The target is an anti-anti-sigma factor from Azoarcus.

Target sequence: MSHPADTDQPDAEDRLRVALTGDVDIYAAETLKAQLLDQLLRTRVLELDLAEVSLIDTAGMQILVLLKRTAEREGRELRLSQHSATAAEAIQFLGLGPFFGDPLPIQPQWT

Starting nanobody, numbered sequentially along the chain: QVQLQESGGGLVQAGGSLRLSCAASGNIYGINVMGWYRQAPGKEREFVAAINRGGITFYADSVKGRFTISRDNAKNTVYLQMNSLKPEDTAVYYCASFPPLYWGQGTQVTVSS

The two are predicted to dock like this:
């Protein structure tokens, strides 16, 4: 798991973009939890680029939910962007599109 | 592919309990997450609960504390224990698996007042 380069923590216009890659599952999520929470609390806006995400399972989704709730509580902002098809489907599968609020590139049809 | 077979639906009085089962068969090797959706008449299908191979669970807020999802990996089966049922839990309950997304045919749960 690569660590993104350290960024400064300036005022209200500060943003940090972090790319997630591969499987966001129970193994990867524990490592990313500590890193992403720290980065969230050091910036006003944390953007997670999901373009290279291969899978988000329930463990990974719990970490993203924790980040969103922590951002709300601490007056920060979490944004998810560039969703791979699998990442978008995972968010929709777990009913979390409205919770996160970010635009999704795929609209699966439920029948 | 994957075939998902639900069972355990039925009619139950409010406050009662019901246990749904979903057995997965076919090419199940890549499935990580299994779970449940439900759809009441005239409403969109909504998420209920999901569980990964490692036993990590996720629940819709409307069912937390009342429903419990579990799985038996040896049988490739997931269970939904539904307690303290309310009339608003009445729906067709669909088993689902991910990735890729597969759906079962659904089982009716009816909770009478």
């Amino acid at each position: 798991m690569s660590h993104p380069a350290d960024t400064d923590q300036p005022d209200a216009e500060d943003r940090l973009r972090v790319a997630l890659t591969g499987d966001v599952d129970i193994y990867a999520a524990e490592t990313l939890k500590a890193q992403l929470l720290d980065q969230l609390l050091r910036t006003r806006v944390l953007e997670l680029d999901l373009a290279e995400v291969s899978l988000i399972d329930t463990a990974g989704m719990q970490i993203l939910v924790l980040l969103k709730r922590t951002a709300e509580r601490e007056g920060r902002e979490l944004r998810l962007s560039q969703h791979s098809a699998t990442a978008a489907e995972a968010i929709q599968f777990l009913g979390l599109g409205p919770f996160f609020g970010d635009p999704l590139p795929i609209q699966p049809q439920w029948t | 592919q994957v075939q998902l077979q639900e069972s355990g639906g039925g009619l139950v009085q409010a406050g009662g309990s019901l246990r749904l089962s979903c057995a997965a068969s076919g090419n199940i090797y890549g499935i990580n997450v299994m779970g449940w959706y439900r759809q009441a008449p005239g409403k969109e299908r909504e998420f209920v609960a999901a569980i990964n191979r490692g036993g990590i669970t996720f629940y819709a807020d409307s069912v937390k504390g009342r429903f419990t999802i579990s799985r038996d990996n040896a049988k490739n089966t997931v269970y939904l224990q539904m307690n303290s049922l309310k009339p608003e839990d009445t729906a067709v309950y669909y088993c689902a698996s991910f990735p890729p997304l597969y759906w079962g045919q659904g089982t009716q749960v009816t909770v009478s007042s």

All structures and binding outcomes here are computed predictions, not measurements.

## Mutant 1: I56T

Binder I56, in CDR2, lies against target I26, T58 and A59, and its backbone hydrogen-bonds to T58. Judged against the starting design, our current lead, I56T is predicted to diminish binding. The mutant cannot be placed reliably on the target. Threonine is smaller and more polar, so it probably covers this patch less well.

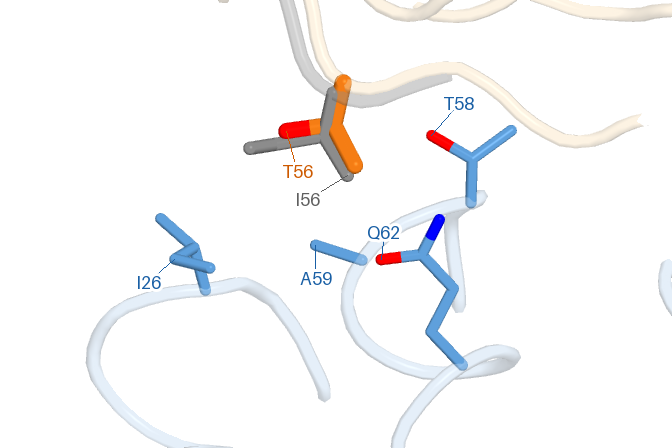
I56T beside target I26, T58, A59 and Q62, with the old side chain gray, the new one orange and target residues blue. Throughout, dashed lines are the polar contacts of just the one model drawn; the text goes by what most predictions agree on, which may be fewer bonds.

## Mutant 2: T57H

Binder T57, also in CDR2, hydrogen-bonds through its backbone to target Q62. Relative to the current lead, T57H is predicted to bind about the same. Histidine only grazes target T58 and Q62, while its neighbors trade contacts, suggesting that this side chain matters little. The change is not kept.

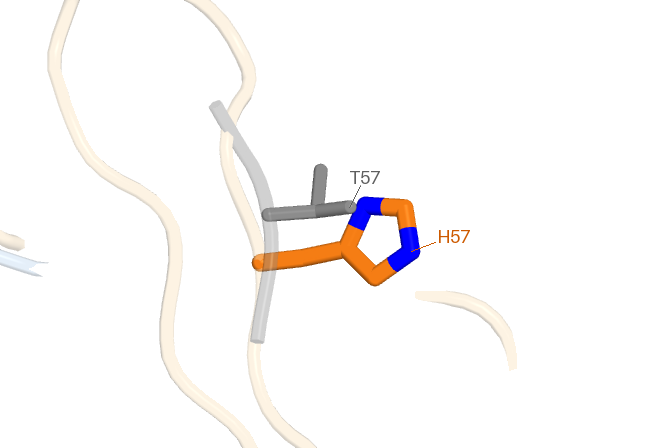
T57H, with no target residue close enough to be drawn.

## Mutant 3: V33I+F58L

Binder V33, in CDR1, touches target D57 and F93. Binder F58, in CDR2, rests against target T58, Q62, V65 and L96. With V33I+F58L, the binder is expected to grip more tightly than the current lead, and both changes carry forward.

I33 keeps valine's partners, L58 meets target T58, M61 and L94, and binder F47 gains target G95. The nonpolar surfaces may fit together better, but neither change can be credited alone.

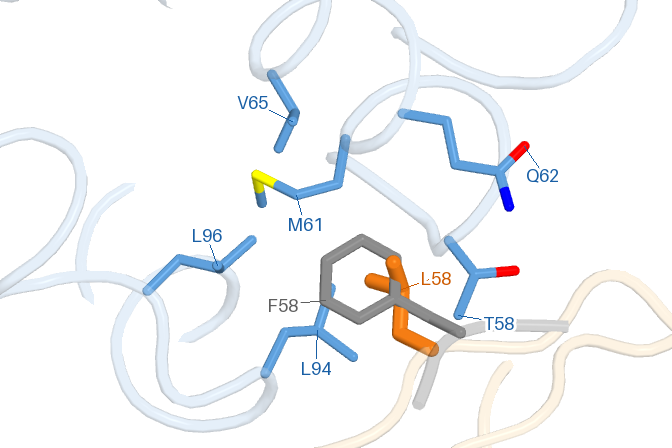
F58L among target T58, M61, Q62, V65, L94 and L96.

## Mutant 4: I56E

Binder I56 now touches target T58, A59 and Q62 and retains its backbone hydrogen bond. Carrying I56E, the design is predicted to be a far weaker binder than the current lead. No dependable bound arrangement emerges. A charge probably suits this uncharged patch even less than threonine does.

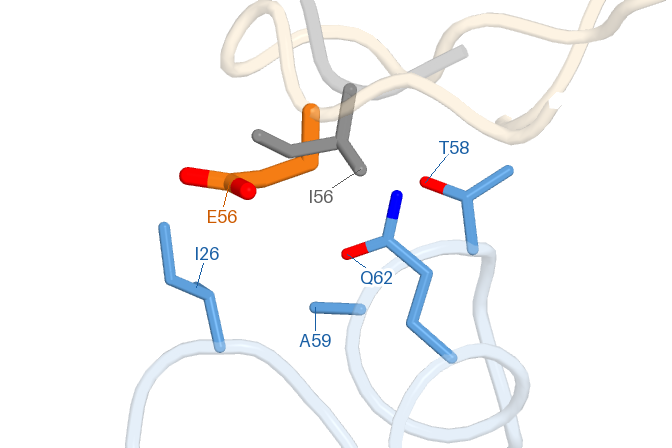
I56E near target I26, T58, A59 and Q62.

## Mutant 5: F98D

Binder F98, in CDR3, covers target L55, E89, A90 and F93. Judged against the current lead, F98D lowers predicted binding. Aspartate still touches E89 and F93 but loses L55 and A90, and binder N32 also loses target L55. The likely costs are lost nonpolar contact and repulsion from E89.

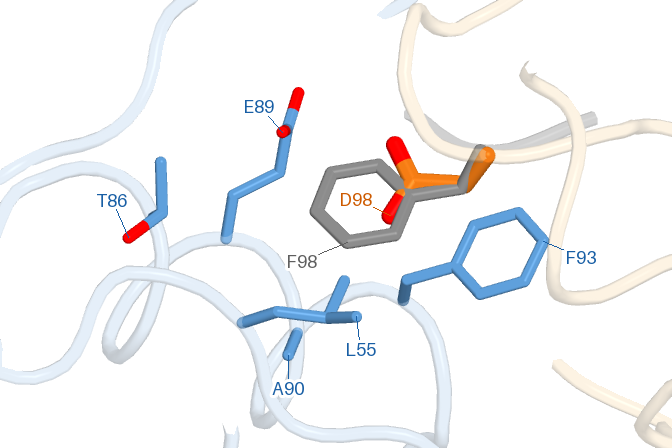
F98D with target L55, T86, E89, A90 and F93.

## Mutant 6: A50S+N52D

Binder A50, in CDR2, sits at the fringe of target T58, F93 and L94. Binder N52 touches target D57 and hydrogen-bonds to D57 and T58. Relative to the current lead, A50S+N52D is modelled to bind far worse. Its position on the target is uncertain. A hydroxyl near nonpolar residues or an acid beside D57 could be responsible, and this mutant cannot separate them.

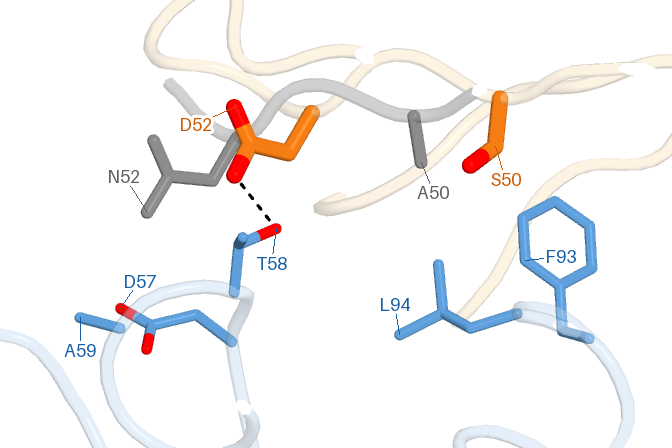
A50S+N52D near target D57, T58, A59, F93 and L94.

## Mutant 7: I33V+I56T

Binder I33 touches target D57 and F93, while binder I56 touches target T58, A59 and Q62. Once I33V+I56T is made, the predicted grip is looser than the current lead's.

V33 keeps the same partners. T56 keeps the backbone hydrogen bond but loses Q62, and binder R45 gains a hydrogen bond to the backbone of target T111. The outcome agrees with I56T alone, though the smaller valine may contribute.

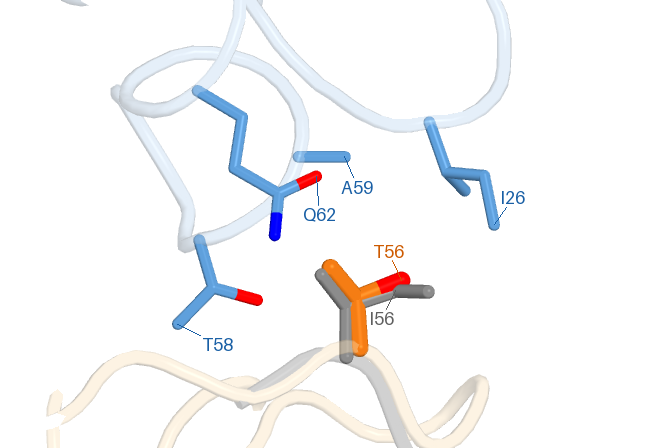
I56T alongside target I26, T58, A59 and Q62.

## Mutant 8: N52D

The amide of binder N52 hydrogen-bonds to target D57 and T58. Carrying N52D alone, the design is computed to be a weaker binder than the current lead.

Aspartate hydrogen-bonds to the backbone of target T58 and A59, but brings a negative charge close to D57. Binder L58 loses target M61, and binder F98 and P99 lose target L55. Replacing a hydrogen-bond donor with a like charge probably unsettles the wider interface.

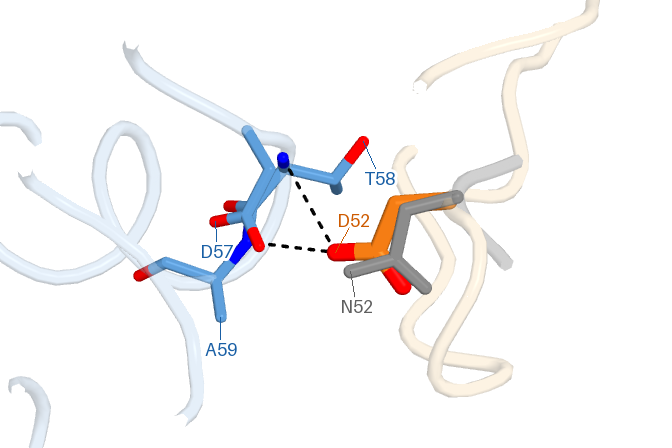
N52D beside target D57, T58 and A59.

## Mutant 9: S97W

Binder S97, in CDR3, only brushes target F93. Judged against the current lead, S97W is predicted to diminish binding. Tryptophan finds no consistent partner on the target, so the contacts do not explain the loss.

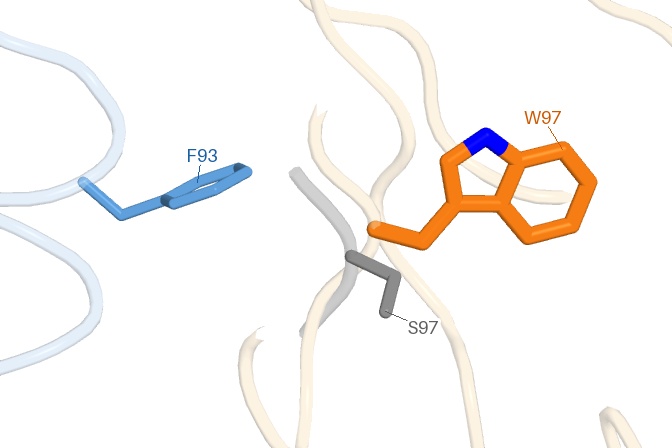
S97W and target F93.

## Mutant 10: A96I+L101W

In CDR3, binder A96 touches target F93, and binder L101 touches target F93 and W110. Relative to the current lead, A96I+L101W is expected to bind about the same. I96 stays against F93, and W101 adds target Q92 to leucine's partners. The changes may each be neutral or may cancel, and the pair is not kept.

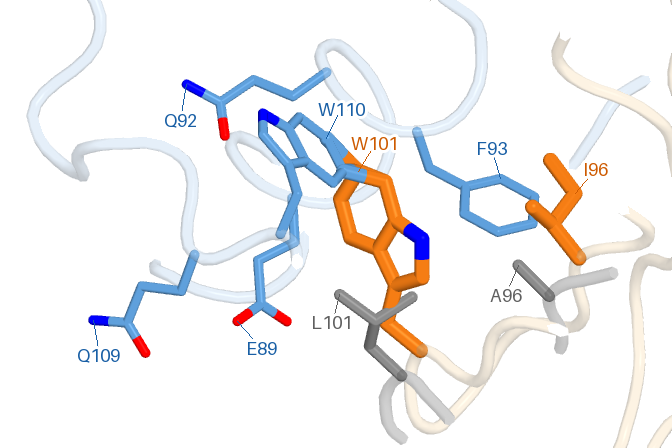
A96I+L101W with target E89, Q92, F93, Q109 and W110.

## Mutant 11: A50S

Binder A50 makes only glancing contact with target T58, F93 and L94. With A50S alone, the binder is predicted to grip far more loosely than the current lead.

The complex cannot be modelled with confidence. A hydroxyl may be costly to bury beside F93 and L94, and this change could account for much of the loss in mutant 6. Light contact does not mean a position is free to vary.

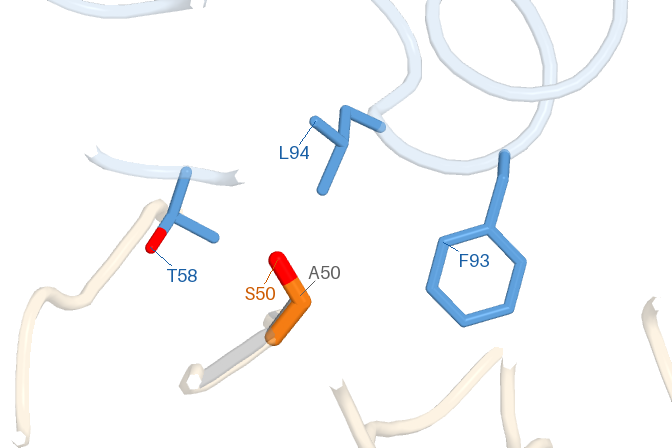
A50S laid onto the earlier design's pose, near target T58, F93 and L94.

## Mutant 12: I33F

Binder I33 lies against target D57 and F93. Carrying I33F, the design is modelled as a far weaker binder than the current lead. It has no reliable placement on the target, perhaps because the broad, rigid ring cannot fit where isoleucine does.

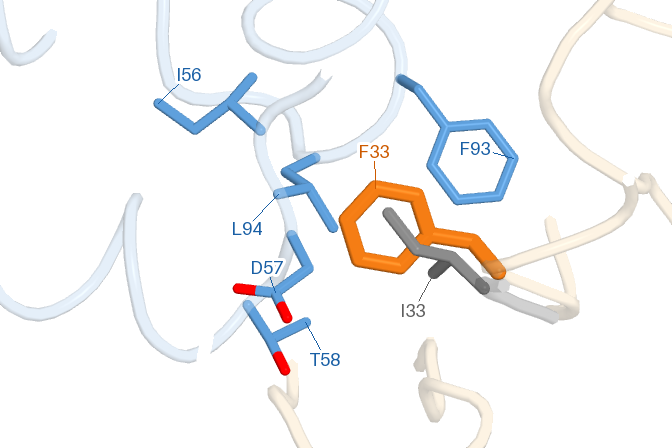
I33F among target I56, D57, T58, F93 and L94.

## Mutant 13: A50N+F98I

Binder A50 borders target T58, F93 and L94, and binder F98 spans target L55, E89, A90 and F93. Judged against the current lead, A50N+F98I greatly diminishes predicted binding. No trustworthy complex emerges. Another polar residue at position 50 is a plausible cause, but losing the ring at 98 may also matter.

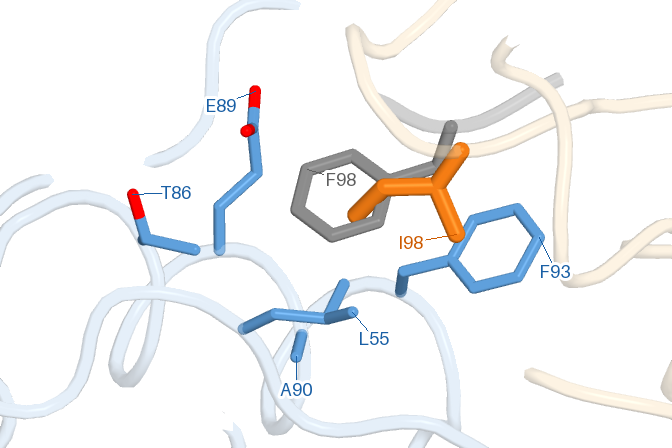
F98I near target L55, T86, E89, A90 and F93.

## Mutant 14: L101W

Binder L101 touches target F93 and W110. Relative to the current lead, L101W alone is predicted to bind better, and it is carried forward.

W101 lies against target Q92 and F93. Target W110 now meets binder R45 instead, and binder F98 loses target L55. The broad indole probably covers the helix bearing Q92 and F93 more fully. The comparison also suggests that A96I offsets this gain in mutant 10.

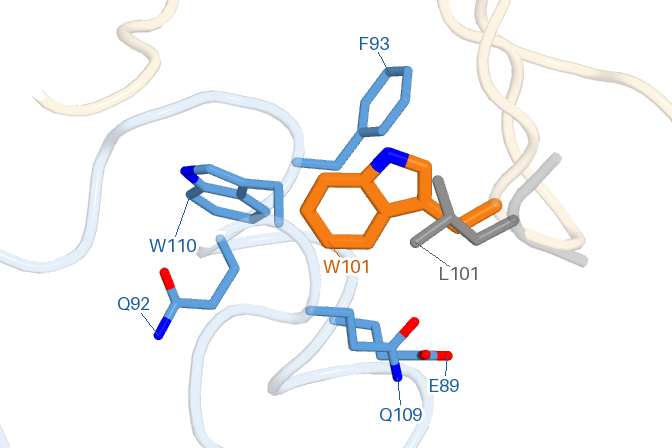
L101W with target E89, Q92, F93, Q109 and W110.

## Mutant 15: N52Y

Binder N52 still hydrogen-bonds to target D57 and T58. Once N52Y is made, the expected grip is far looser than the current lead's. The binding arrangement becomes uncertain. Tyrosine is probably too large to reproduce the short amide's bonds, so both size and charge appear to matter here.

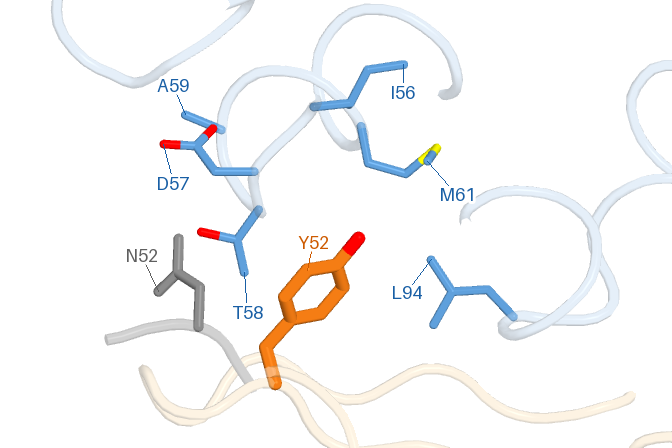
N52Y among target I56, D57, T58, A59, M61 and L94.

## Mutant 16: I33M

Binder I33 now touches target D57, F93 and L94. Carrying I33M, the design is predicted to be a stronger binder, and it becomes the current lead.

Methionine keeps those partners and reaches target T58, while binder F98 gains target L55 and T86. A long, flexible chain can probably fill this space without the crowding that phenylalanine may cause.

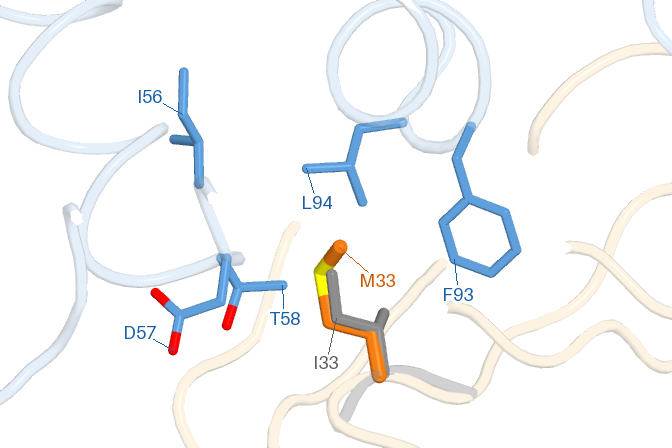
I33M beside target I56, D57, T58, F93 and L94.

## Mutant 17: M33V

Binder M33 spans target D57, T58, F93 and L94. Judged against the current lead, M33V sharply reduces computed binding. Valine reaches only D57 and F93, and binder F98 loses target T86, although binder I56 gains target Q62. This return to the starting residue supports the idea that reach matters at position 33.

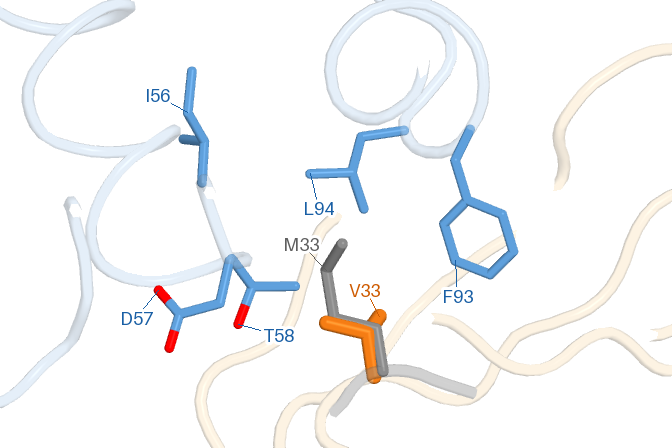
M33V with target I56, D57, T58, F93 and L94.

## Mutant 18: N32R

Binder N32, in CDR1, touches target L55. Relative to the current lead, N32R is predicted to bind better, and it is carried forward. Arginine keeps L55 and forms salt bridges with target D23 and D25. Its length and positive charge likely explain the gain, extending the interface to an acidic loop.

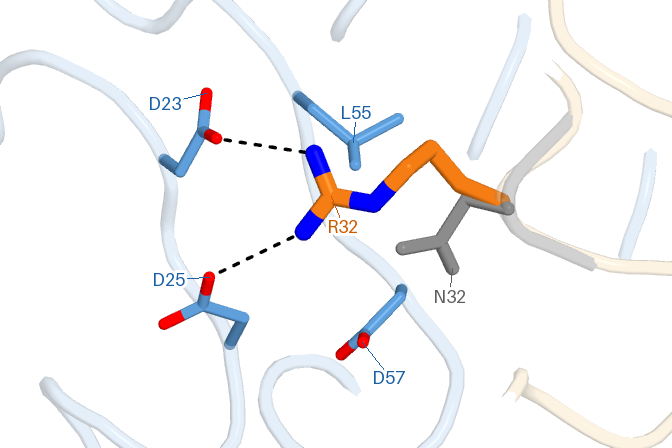
N32R near target D23, D25, L55 and D57.

## Mutant 19: G35R

Binder G35, in CDR1, only skims target F93. With G35R, the binder is expected to grip far more loosely than the current lead. It cannot be positioned with confidence. There is probably no room for a long, charged side chain so near F93.

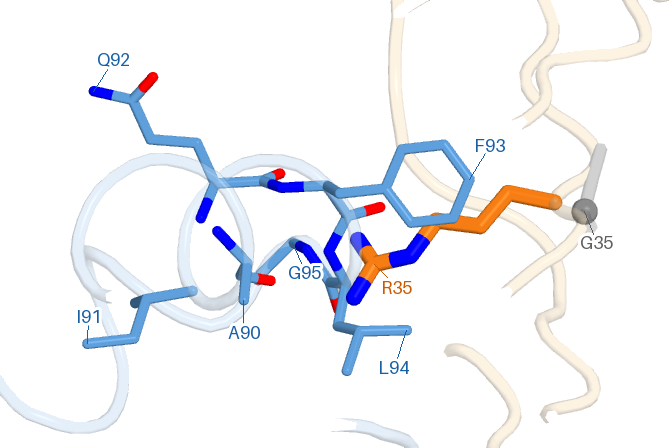
G35R laid onto the earlier design's pose, near target A90, I91, Q92, F93, L94 and G95.

## What this target wants from a binder

The best design is mutant 18, which differs from the start by N32R+V33M+F58L+L101W. Its interface is modelled with confidence, and it is predicted to bind far better than the starting nanobody.

Final sequence: QVQLQESGGGLVQAGGSLRLSCAASGNIYGIRMMGWYRQAPGKEREFVAAINRGGITLYADSVKGRFTISRDNAKNTVYLQMNSLKPEDTAVYYCASFPPWYWGQGTQVTVSS

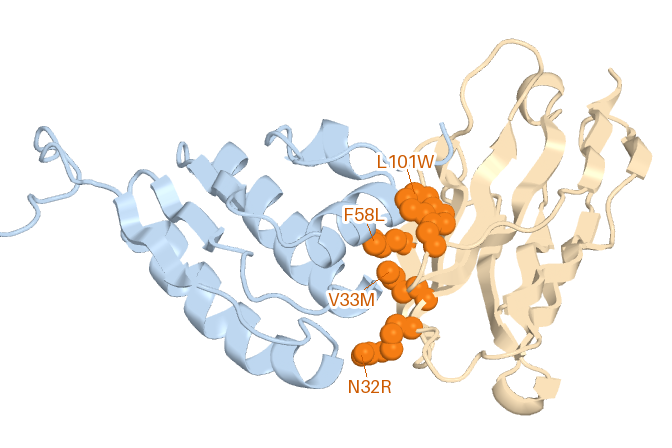
The final complex, with the target pale blue, the binder pale orange and side chains that differ from the start shown as orange spheres.

The predictions favor nonpolar cover around target F93 and L94. On the binder, this means flexible methionine at 33, phenylalanine at 98 and tryptophan at 101. Binder Y37, F47 and L58 complete this surface, although Y37 and F47 are never varied and leucine at 58 is never tested alone.

Around target D57, T58 and A59, the predictions favor a small, neutral hydrogen-bond donor at binder position 52 and a nonpolar residue such as isoleucine at 56. At the edge, they favor arginine at 32, within reach of target D23 and D25.

They disfavor acids at binder positions 52, 56 and 98, polar replacements for A50 or I56, and either a short side chain or a rigid ring at 33. They also argue against the bulky replacements tried at 35, 52 and 97. Added size appears to help only where there is room for it and a suitable target surface to meet.